# Reading an Antibody Interface on an RHS Repeat Protein, Replacement by Replacement

## The starting design

The target is an RHS repeat domain-containing protein from Gammaproteobacteria; the sequence used may be a single domain of it. The binder is an antibody Fv, a heavy and a light variable domain. Structures and binding outcomes here are all computed, never measured, so whether any of these designs really binds is unknown.

Binder residues carry the prefix H: or L: for their chain; residues without a prefix belong to the target. Numbering runs sequentially along each chain.

Target sequence: NSGNTIHYVLDNAGNRLKEDTLDAGGTLRRTLARTFNTLGQLTALKDAGNHATGFAYDANGNPQTVTDALQRVTSQQYDPLNRLTEQRGVQGERSYPYDALRNRTQLNDNPASG

Starting design: VH: QVQLQESGPGLVAPSQSLSITCTVSGFSLTDYEVNWVRQPPGKGLEWLGMIDSGGLTAYNSALKSRLSISKDNSKSQVFLKMNSLHTDDTARYYCARQTVDYMDYWGQGTTLTVSS VL: DIVLTQSPASLSASVGETVTITCRASGNVFGKLAWYQQKQGKSPQLLVYSASVLADGVPSRFSGSGSGTQYSLKINSLQPEDFGSYYCQHLFGNPYTFGGGTKLEIK

Here is the predicted structure of the unmutated complex.
Amino acid sequence: NSGNTIHYVLDNAGNRLKEDTLDAGGTLRRTLARTFNTLGQLTALKDAGNHATGFAYDANGNPQTVTDALQRVTSQQYDPLNRLTEQRGVQGERSYPYDALRNRTQLNDNPASG
Amino acid sequence: QVQLQESGPGLVAPSQSLSITCTVSGFSLTDYEVNWVRQPPGKGLEWLGMIDSGGLTAYNSALKSRLSISKDNSKSQVFLKMNSLHTDDTARYYCARQTVDYMDYWGQGTTLTVSS
Amino acid sequence: DIVLTQSPASLSASVGETVTITCRASGNVFGKLAWYQQKQGKSPQLLVYSASVLADGVPSRFSGSGSGTQYSLKINSLQPEDFGSYYCQHLFGNPYTFGGGTKLEIK
């Protein structure tokens, strides 16, 4: 209907290594490339113009950091139940307290201390 | 079979402009990215910039104001232009095809000498 | 910009020896690191991509490893054709950069 097409490059496990969206005239409208580690976790994205985002994980497989193309890092920390407890970045930190029923009780926003 | 071949002027005077053409075969410029890399005599490799399959570009930060990369998909050609040449721009200039994570095919390179 | 520091800058070794070249990045490159071999007068040729994956046709005596900011290329049982220069390169974000190179010479 729209005339757009999507072209994929896959690895042997079926992960989408490259995804290009072209319009009916063949003009590239969107491009995305993905990198996976040996555990199958996404470790990097690249979009048009060589803009990249990196991802790291803790030993339990929780997302631990997100790194942008300027090397600015947002980090996440988790409790032993793998619940997000803190997020830190250039803009500041946020914390996520939990009660015994695993519900988030409030959002604490603490601007970056510099 | 995949091939890239650079062609350029060889010798250019300082303050003039460089135009180098990379002619490719065995693949489509709509499917792959192309990078430009140079190597001054006796020195290491320096990335200059790239053009992606959709025609968007990225450049070496120090050279960005002097560089322009473009392409003609129908002619299978990628163009490198560099303004305001200096003798330090003397180098061998390569184009290289990139897939997601690497530059797998390189041209043989063309030498540019900047001299009065 | 991410700076890649290769060590050593030059290395002498004999046929049959095992050598290791290191590449340290000034910021995380998330395994988006390639190794190239360049023989004198020739274009670079891809050896390893994604830190540890051998390119097609590359002998198994080559291996790459590393993550984050620390990477290495190991060459087991050197052959006469392995002498030349080696470069690491990251492909995480703009700009891409190369390491300064390692010249591997026959002893």

The model does not settle on a trustworthy placement for this starting antibody, so there are no reliable contacts to describe yet. It serves as the first working design. Each mutant below is compared with the working design of the moment and replaces it only if it is predicted to bind better.

## H:D31R with L:K32A

Q: H:D31 sits in CDR-H1 and L:K32 in CDR-L1. Is predicted binding better after H:D31R and L:K32A, or not?

A: Better, yes, and by a large predicted margin. Both replacements are carried forward. The mutant now has a confident modelled pose, in which H:R31 lies against H7 and its backbone hydrogen-bonds to K18, while L:A32 only grazes T35. With D20 close by, a positive side chain may suit this spot better than a negative one, but the two replacements are not separated.

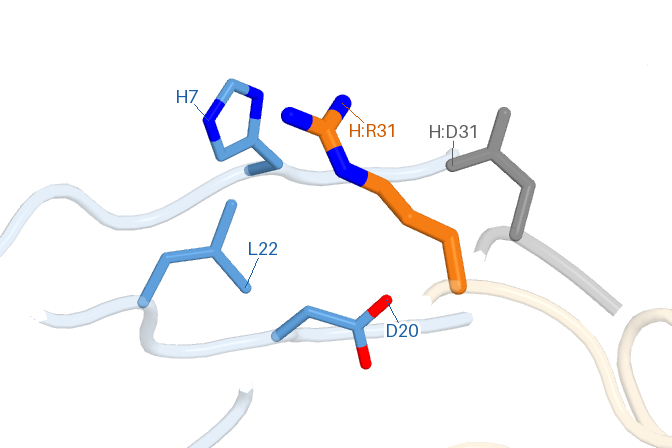
Close-up of H:D31R near H7, D20 and L22, with the old side chain gray, the new one orange and the target's residues blue. Throughout, dashed lines are the polar contacts of just the one model drawn; the text follows the consensus of the predictions, so the two can differ.

## H:M103L with L:V53N

Q: H:M103 is in CDR-H3 and L:V53 in CDR-L2. Choose one label for the predicted effect of H:M103L and L:V53N: beneficial, detrimental, or neutral.

A: Neutral. The working design stays as it is. Neither position has a steady contact with the target, before or after. Elsewhere H:R31 gains a hydrogen bond to H7 and H:V100 comes to rest on A33, without a predicted benefit. Side chains that do not meet the target probably have little direct say in binding.

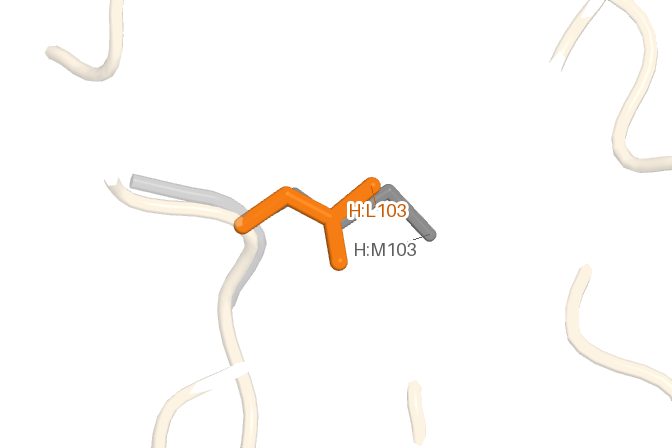
Close-up of H:M103L, where no target residue is close enough to be drawn.

## H:Y32N with L:F92L

Q: H:Y32 belongs to CDR-H1 and L:F92 to CDR-L3. Do H:Y32N and L:F92L improve predicted binding, or are they a liability?

A: Together they are a liability: the mutant is predicted to bind worse and is set aside. L:F92 covers A44, A52, T53 and G54; L:L92 keeps only A44 and A52. H:Y32 brushes K18, and H:N32 has no steady contact. H:R31 also loses its backbone bond to K18, and H:D52 its bond to the backbone of G49. The smaller, non-aromatic leucine may cover this patch less fully, though H:Y32N could share the blame.

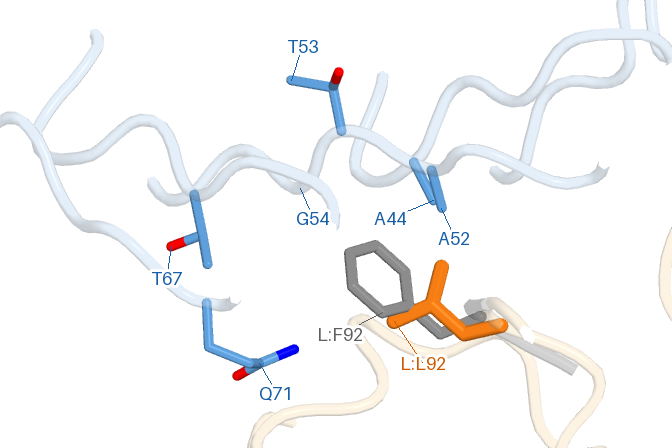
Close-up of L:F92L near A44, A52, T53, G54, T67 and Q71.

## H:D52Y with L:F30M

Q: H:D52 is in CDR-H2 and L:F30 in CDR-L1. Is predicted binding better after H:D52Y and L:F30M, or not?

A: Not. It is far worse by prediction, and the working design stands. There, H:D52 hydrogen-bonds to the backbone of G49, while L:F30 bonds to T43 through its own backbone and lies over T43, G54, F55 and T67. The mutant has no trustworthy pose, so its new contacts cannot be read. Tyrosine's bulk at H:52 and the loss of an aromatic ring at L:30 are both plausible causes.

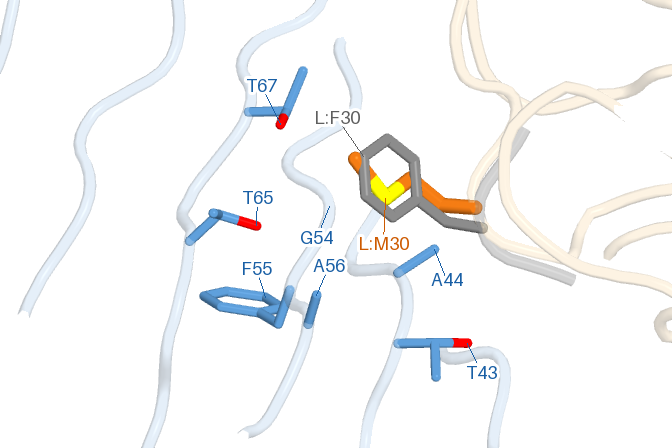
Close-up of L:F30M near T43, A44, G54, F55, A56, T65 and T67.

## L:G31I with L:F92V

Q: L:G31 is in CDR-L1 and L:F92 in CDR-L3. Choose one label for the predicted effect of L:G31I and L:F92V: beneficial, detrimental, or neutral.

A: Detrimental. The mutant is dropped. L:I31 does gain ground, resting on T35, N37 and T43 where glycine hardly reached T35. But L:V92 merely skims N50 and A52, giving up the broad contact phenylalanine makes with A44, A52, T53 and G54. H:D52 also loses its bond to the backbone of G49. Valine is probably too small to fill phenylalanine's place, and the gain beside it does not make up the difference.

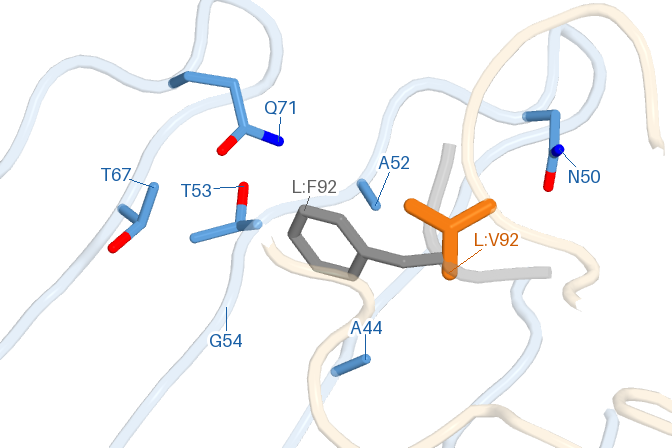
Close-up of L:F92V near A44, N50, A52, T53, G54, T67 and Q71.

## H:D52Q with L:L91Y

Q: H:D52 is in CDR-H2 and L:L91 in CDR-L3. Do H:D52Q and L:L91Y improve predicted binding, or are they a liability?

A: They improve it, by prediction, and both are carried forward. H:Q52 still bonds to the target's backbone, now at A48 instead of G49. L:Y91 keeps the bond from its own backbone to K46. Elsewhere H:E33 forms a salt bridge with K18 and H:V100 reaches V9 and K18, while the backbone bonds of H:R31 to K18 and of H:V100 to K46 disappear. The new salt bridge may account for part of the gain; which replacement brings it about is unclear.

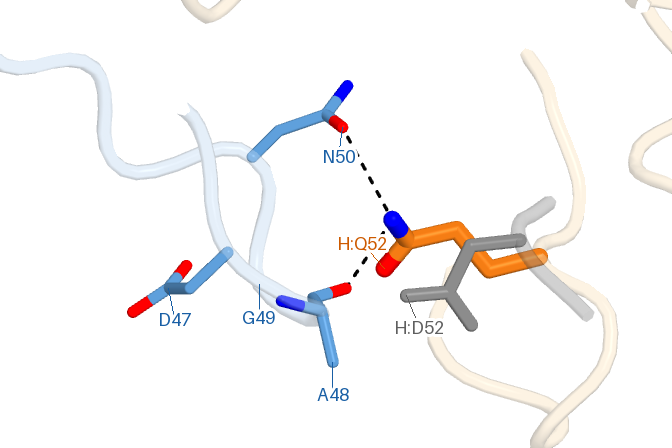
Close-up of H:D52Q near D47, A48, G49 and N50.

## L:G31L with L:F92Y

Q: L:G31 is in CDR-L1 and L:F92 in CDR-L3. Is predicted binding better after L:G31L and L:F92Y, or not?

A: Not better; it is predicted to be about the same, so the working design does not change. L:Y92 covers the same A44, A52, T53 and G54 as phenylalanine and adds a hydrogen bond to the backbone of G54. L:L31 rests on N37 and T43, but H:R31 no longer touches L22. Tyrosine keeps the aromatic ring, which may be why this patch stays covered.

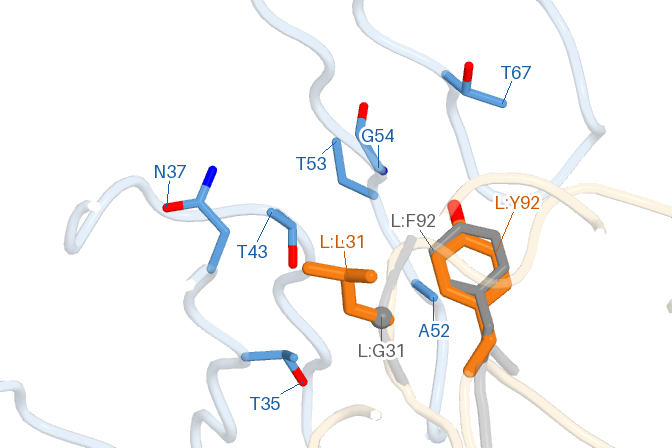
Close-up of L:F92Y and L:G31L near T35, N37, T43, A52, T53, G54 and T67.

## H:Q52Y with L:F92S

Q: H:Q52 is in CDR-H2 and L:F92 in CDR-L3. Choose one label for the predicted effect of H:Q52Y and L:F92S: beneficial, detrimental, or neutral.

A: Detrimental, and strongly so by prediction. The working design is kept. In it, H:Q52 bonds to the backbone of A48 and L:F92 covers A44, A52, T53 and G54. The mutant's pose is not trustworthy, so neither new side chain can be placed. Serine is small and polar, a poor substitute for an aromatic ring, but bulky H:Y52 may be equally at fault.

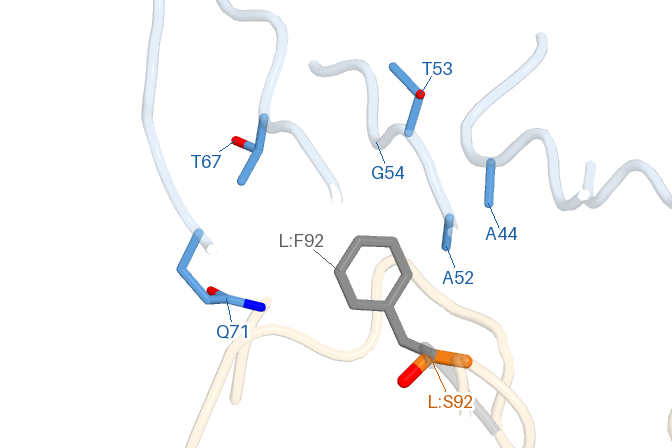
Close-up of L:F92S near A44, A52, T53, G54, T67 and Q71.

## H:D101S with H:Y102W

Q: Both residues are in CDR-H3. Do H:D101S and H:Y102W improve predicted binding, or are they a liability?

A: They improve it, by prediction, and both join the working design. H:D101 makes a salt bridge with K46; H:S101 makes a hydrogen bond to the same lysine. H:Y102 has no steady contact, whereas H:W102 lightly meets L17. Giving up a salt bridge would not normally suggest a gain, and tryptophan's contact is slight, so these contacts do not fully explain the result.

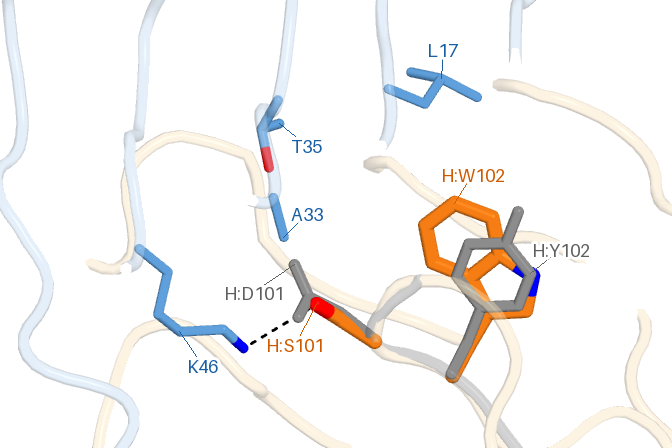
Close-up of H:D101S and H:Y102W near L17, A33, T35 and K46.

## L:F30L with L:Y96S

Q: L:F30 is in CDR-L1 and L:Y96 in CDR-L3. Is predicted binding better after L:F30L and L:Y96S, or not?

A: Not. It is worse by prediction, and the mutant is set aside. L:L30 keeps the backbone bond to T43 and the contacts with T43, G54 and F55, losing only T67. L:Y96 hydrogen-bonds to K46 and N50 and lies against N50; L:S96 has no steady contact. H:S101 also loses its bond to K46. Serine is probably too small to do tyrosine's work, though L:F30L may add to the loss.

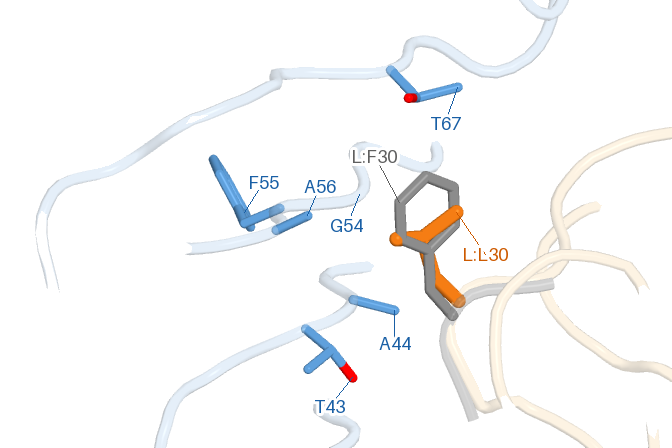
Close-up of L:F30L near T43, A44, G54, F55, A56 and T67.

## L:F30I with L:N94T

Q: L:F30 is in CDR-L1 and L:N94 in CDR-L3. Choose one label for the predicted effect of L:F30I and L:N94T: beneficial, detrimental, or neutral.

A: Detrimental, by a large predicted margin. Nothing is carried forward. In the working design L:F30 covers T43, G54, F55 and T67, and L:N94 bonds to N50 and to the backbone of G49. The mutant has no dependable pose. Isoleucine lacks the aromatic ring and threonine lacks asparagine's amide; either loss could matter, and the pair cannot be separated.

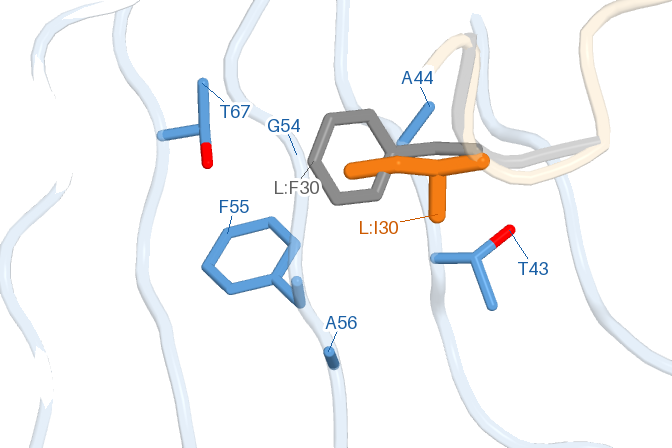
Close-up of L:F30I, laid onto the earlier design's pose, near T43, A44, G54, F55, A56 and T67.

## L:Y91W with L:Y96T

Q: Both residues are in CDR-L3. Do L:Y91W and L:Y96T improve predicted binding, or are they a liability?

A: They are a liability, and a large one by prediction. The working design stands. L:W91 keeps the backbone bond to K46 and adds contact with A33, T35 and K46. L:T96, however, loses tyrosine's bonds to K46 and N50, and H:Q52 swaps its bonds to G49 and N50 for one to the backbone of A48. Threonine is probably too small to replace tyrosine, but the larger L:W91 may also disturb the fit.

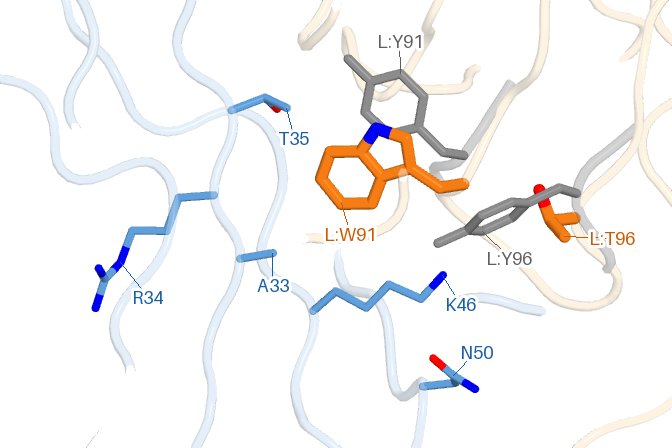
Close-up of L:Y91W and L:Y96T near A33, R34, T35, K46 and N50.

## H:E33S with H:V100P

Q: H:E33 is in CDR-H1 and H:V100 in CDR-H3. Is predicted binding better after H:E33S and H:V100P, or not?

A: Not. It is far worse by prediction, and the working design remains. There, H:E33 pairs with K18 and H:V100 covers V9, L17 and K18. The mutant is modelled in a different pose, with H:S33 just reaching Q77 and H:P100 against R88. Serine has no charge to offer K18, which may weaken the hold on the original site; the part played by proline is not isolated.

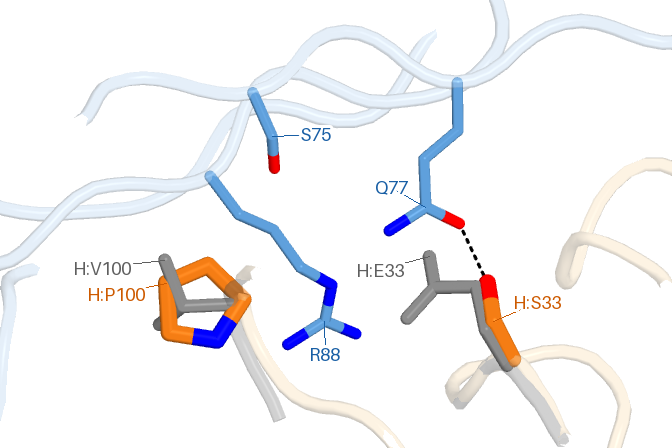
Close-up of H:V100P and H:E33S near S75, Q77 and R88, with the old binder laid onto the new pose.

## H:Q52S with H:G54L

Q: Both residues are in CDR-H2. Choose one label for the predicted effect of H:Q52S and H:G54L: beneficial, detrimental, or neutral.

A: Neutral. The working design is unchanged. H:Q52 bonds to N50 and to the backbone of G49; H:S52 bonds to the backbone of A48 instead. H:L54 rests on L28 and A48, where glycine scarcely meets L28. Against that, H:E33 loses its salt bridge with K18 and L:N94 its bond to the backbone of G49. Gains and losses may roughly cancel.

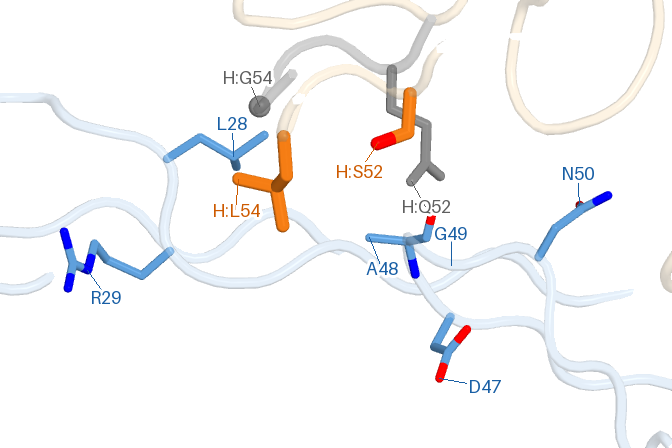
Close-up of H:Q52S and H:G54L near L28, R29, D47, A48, G49 and N50.

## H:E33N with L:Y49F

Q: H:E33 is in CDR-H1 and L:Y49 in the light-chain framework. Do H:E33N and L:Y49F improve predicted binding, or are they a liability?

A: Together they are a liability, with worse predicted binding, so neither is kept. H:E33 pairs with K18, while H:N33 has no steady contact. L:49 lightly meets L17 either way. The pose shifts, and H:Q52 loses its bonds to G49 and N50. Asparagine is polar but uncharged, so it cannot replace the salt bridge, a likely part of the loss.

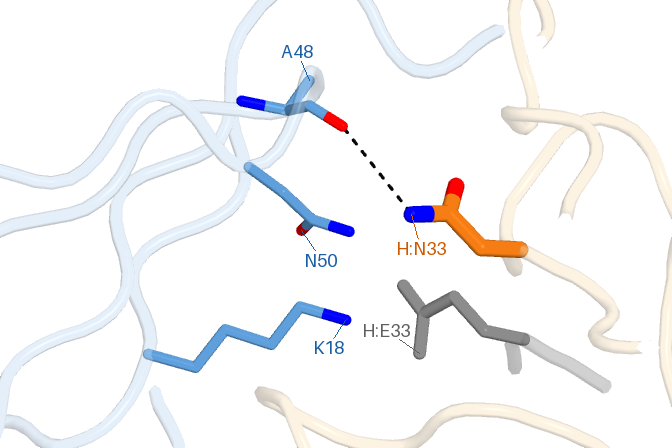
Close-up of H:E33N near K18, A48 and N50.

## The final design

The best design overall is the mutant that introduces H:D101S and H:Y102W, on top of H:D31R, L:K32A, H:D52Q and L:L91Y. It is predicted to bind far better than the starting design, with a confident modelled interface.

Final design: VH: QVQLQESGPGLVAPSQSLSITCTVSGFSLTRYEVNWVRQPPGKGLEWLGMIQSGGLTAYNSALKSRLSISKDNSKSQVFLKMNSLHTDDTARYYCARQTVSWMDYWGQGTTLTVSS VL: DIVLTQSPASLSASVGETVTITCRASGNVFGALAWYQQKQGKSPQLLVYSASVLADGVPSRFSGSGSGTQYSLKINSLQPEDFGSYYCQHYFGNPYTFGGGTKLEIK

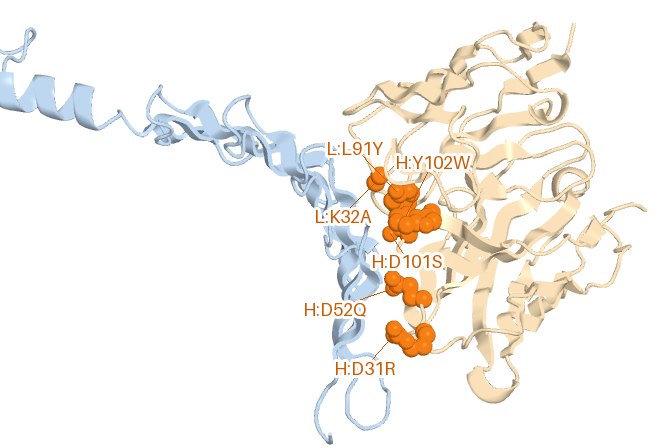
The whole final complex, with the target pale blue, the binder pale orange and the side chains that differ from the start as orange spheres.

## What this target wants from a binder

The predictions favor an antibody that meets three features of the target.

The first is its lysines. An acidic side chain at H:33 pairs with K18, and both uncharged replacements, serine and asparagine, come with losses, though never alone. At K46, H:S101 and L:Y96 supply hydrogen bonds. Close by, H:R31 forms a salt bridge with D20 in the final model, and H:V100 gives V9 and L17 a nonpolar partner.

The second is the polar stretch from A48 to N50. H:52 appears to want a polar side chain without bulk: aspartate, glutamine and serine all bond here, while tyrosine appears only in mutants that lose their pose. L:N94 and L:Y96 also serve this stretch; the small replacements serine and threonine at L:96 both lose its contacts.

The third is the patch around T43, A44, A52 to F55 and T67, which favors aromatic rings at L:30 and L:92. Leucine, methionine and isoleucine at L:30 all accompany losses, as do leucine, valine and serine at L:92, whereas tyrosine at L:92 holds steady.

What to avoid, then, is shrinking those rings, removing the charge at H:33, or putting bulk at H:52. Because the replacements come in pairs, each lesson remains a well-supported suspicion, not an isolated effect.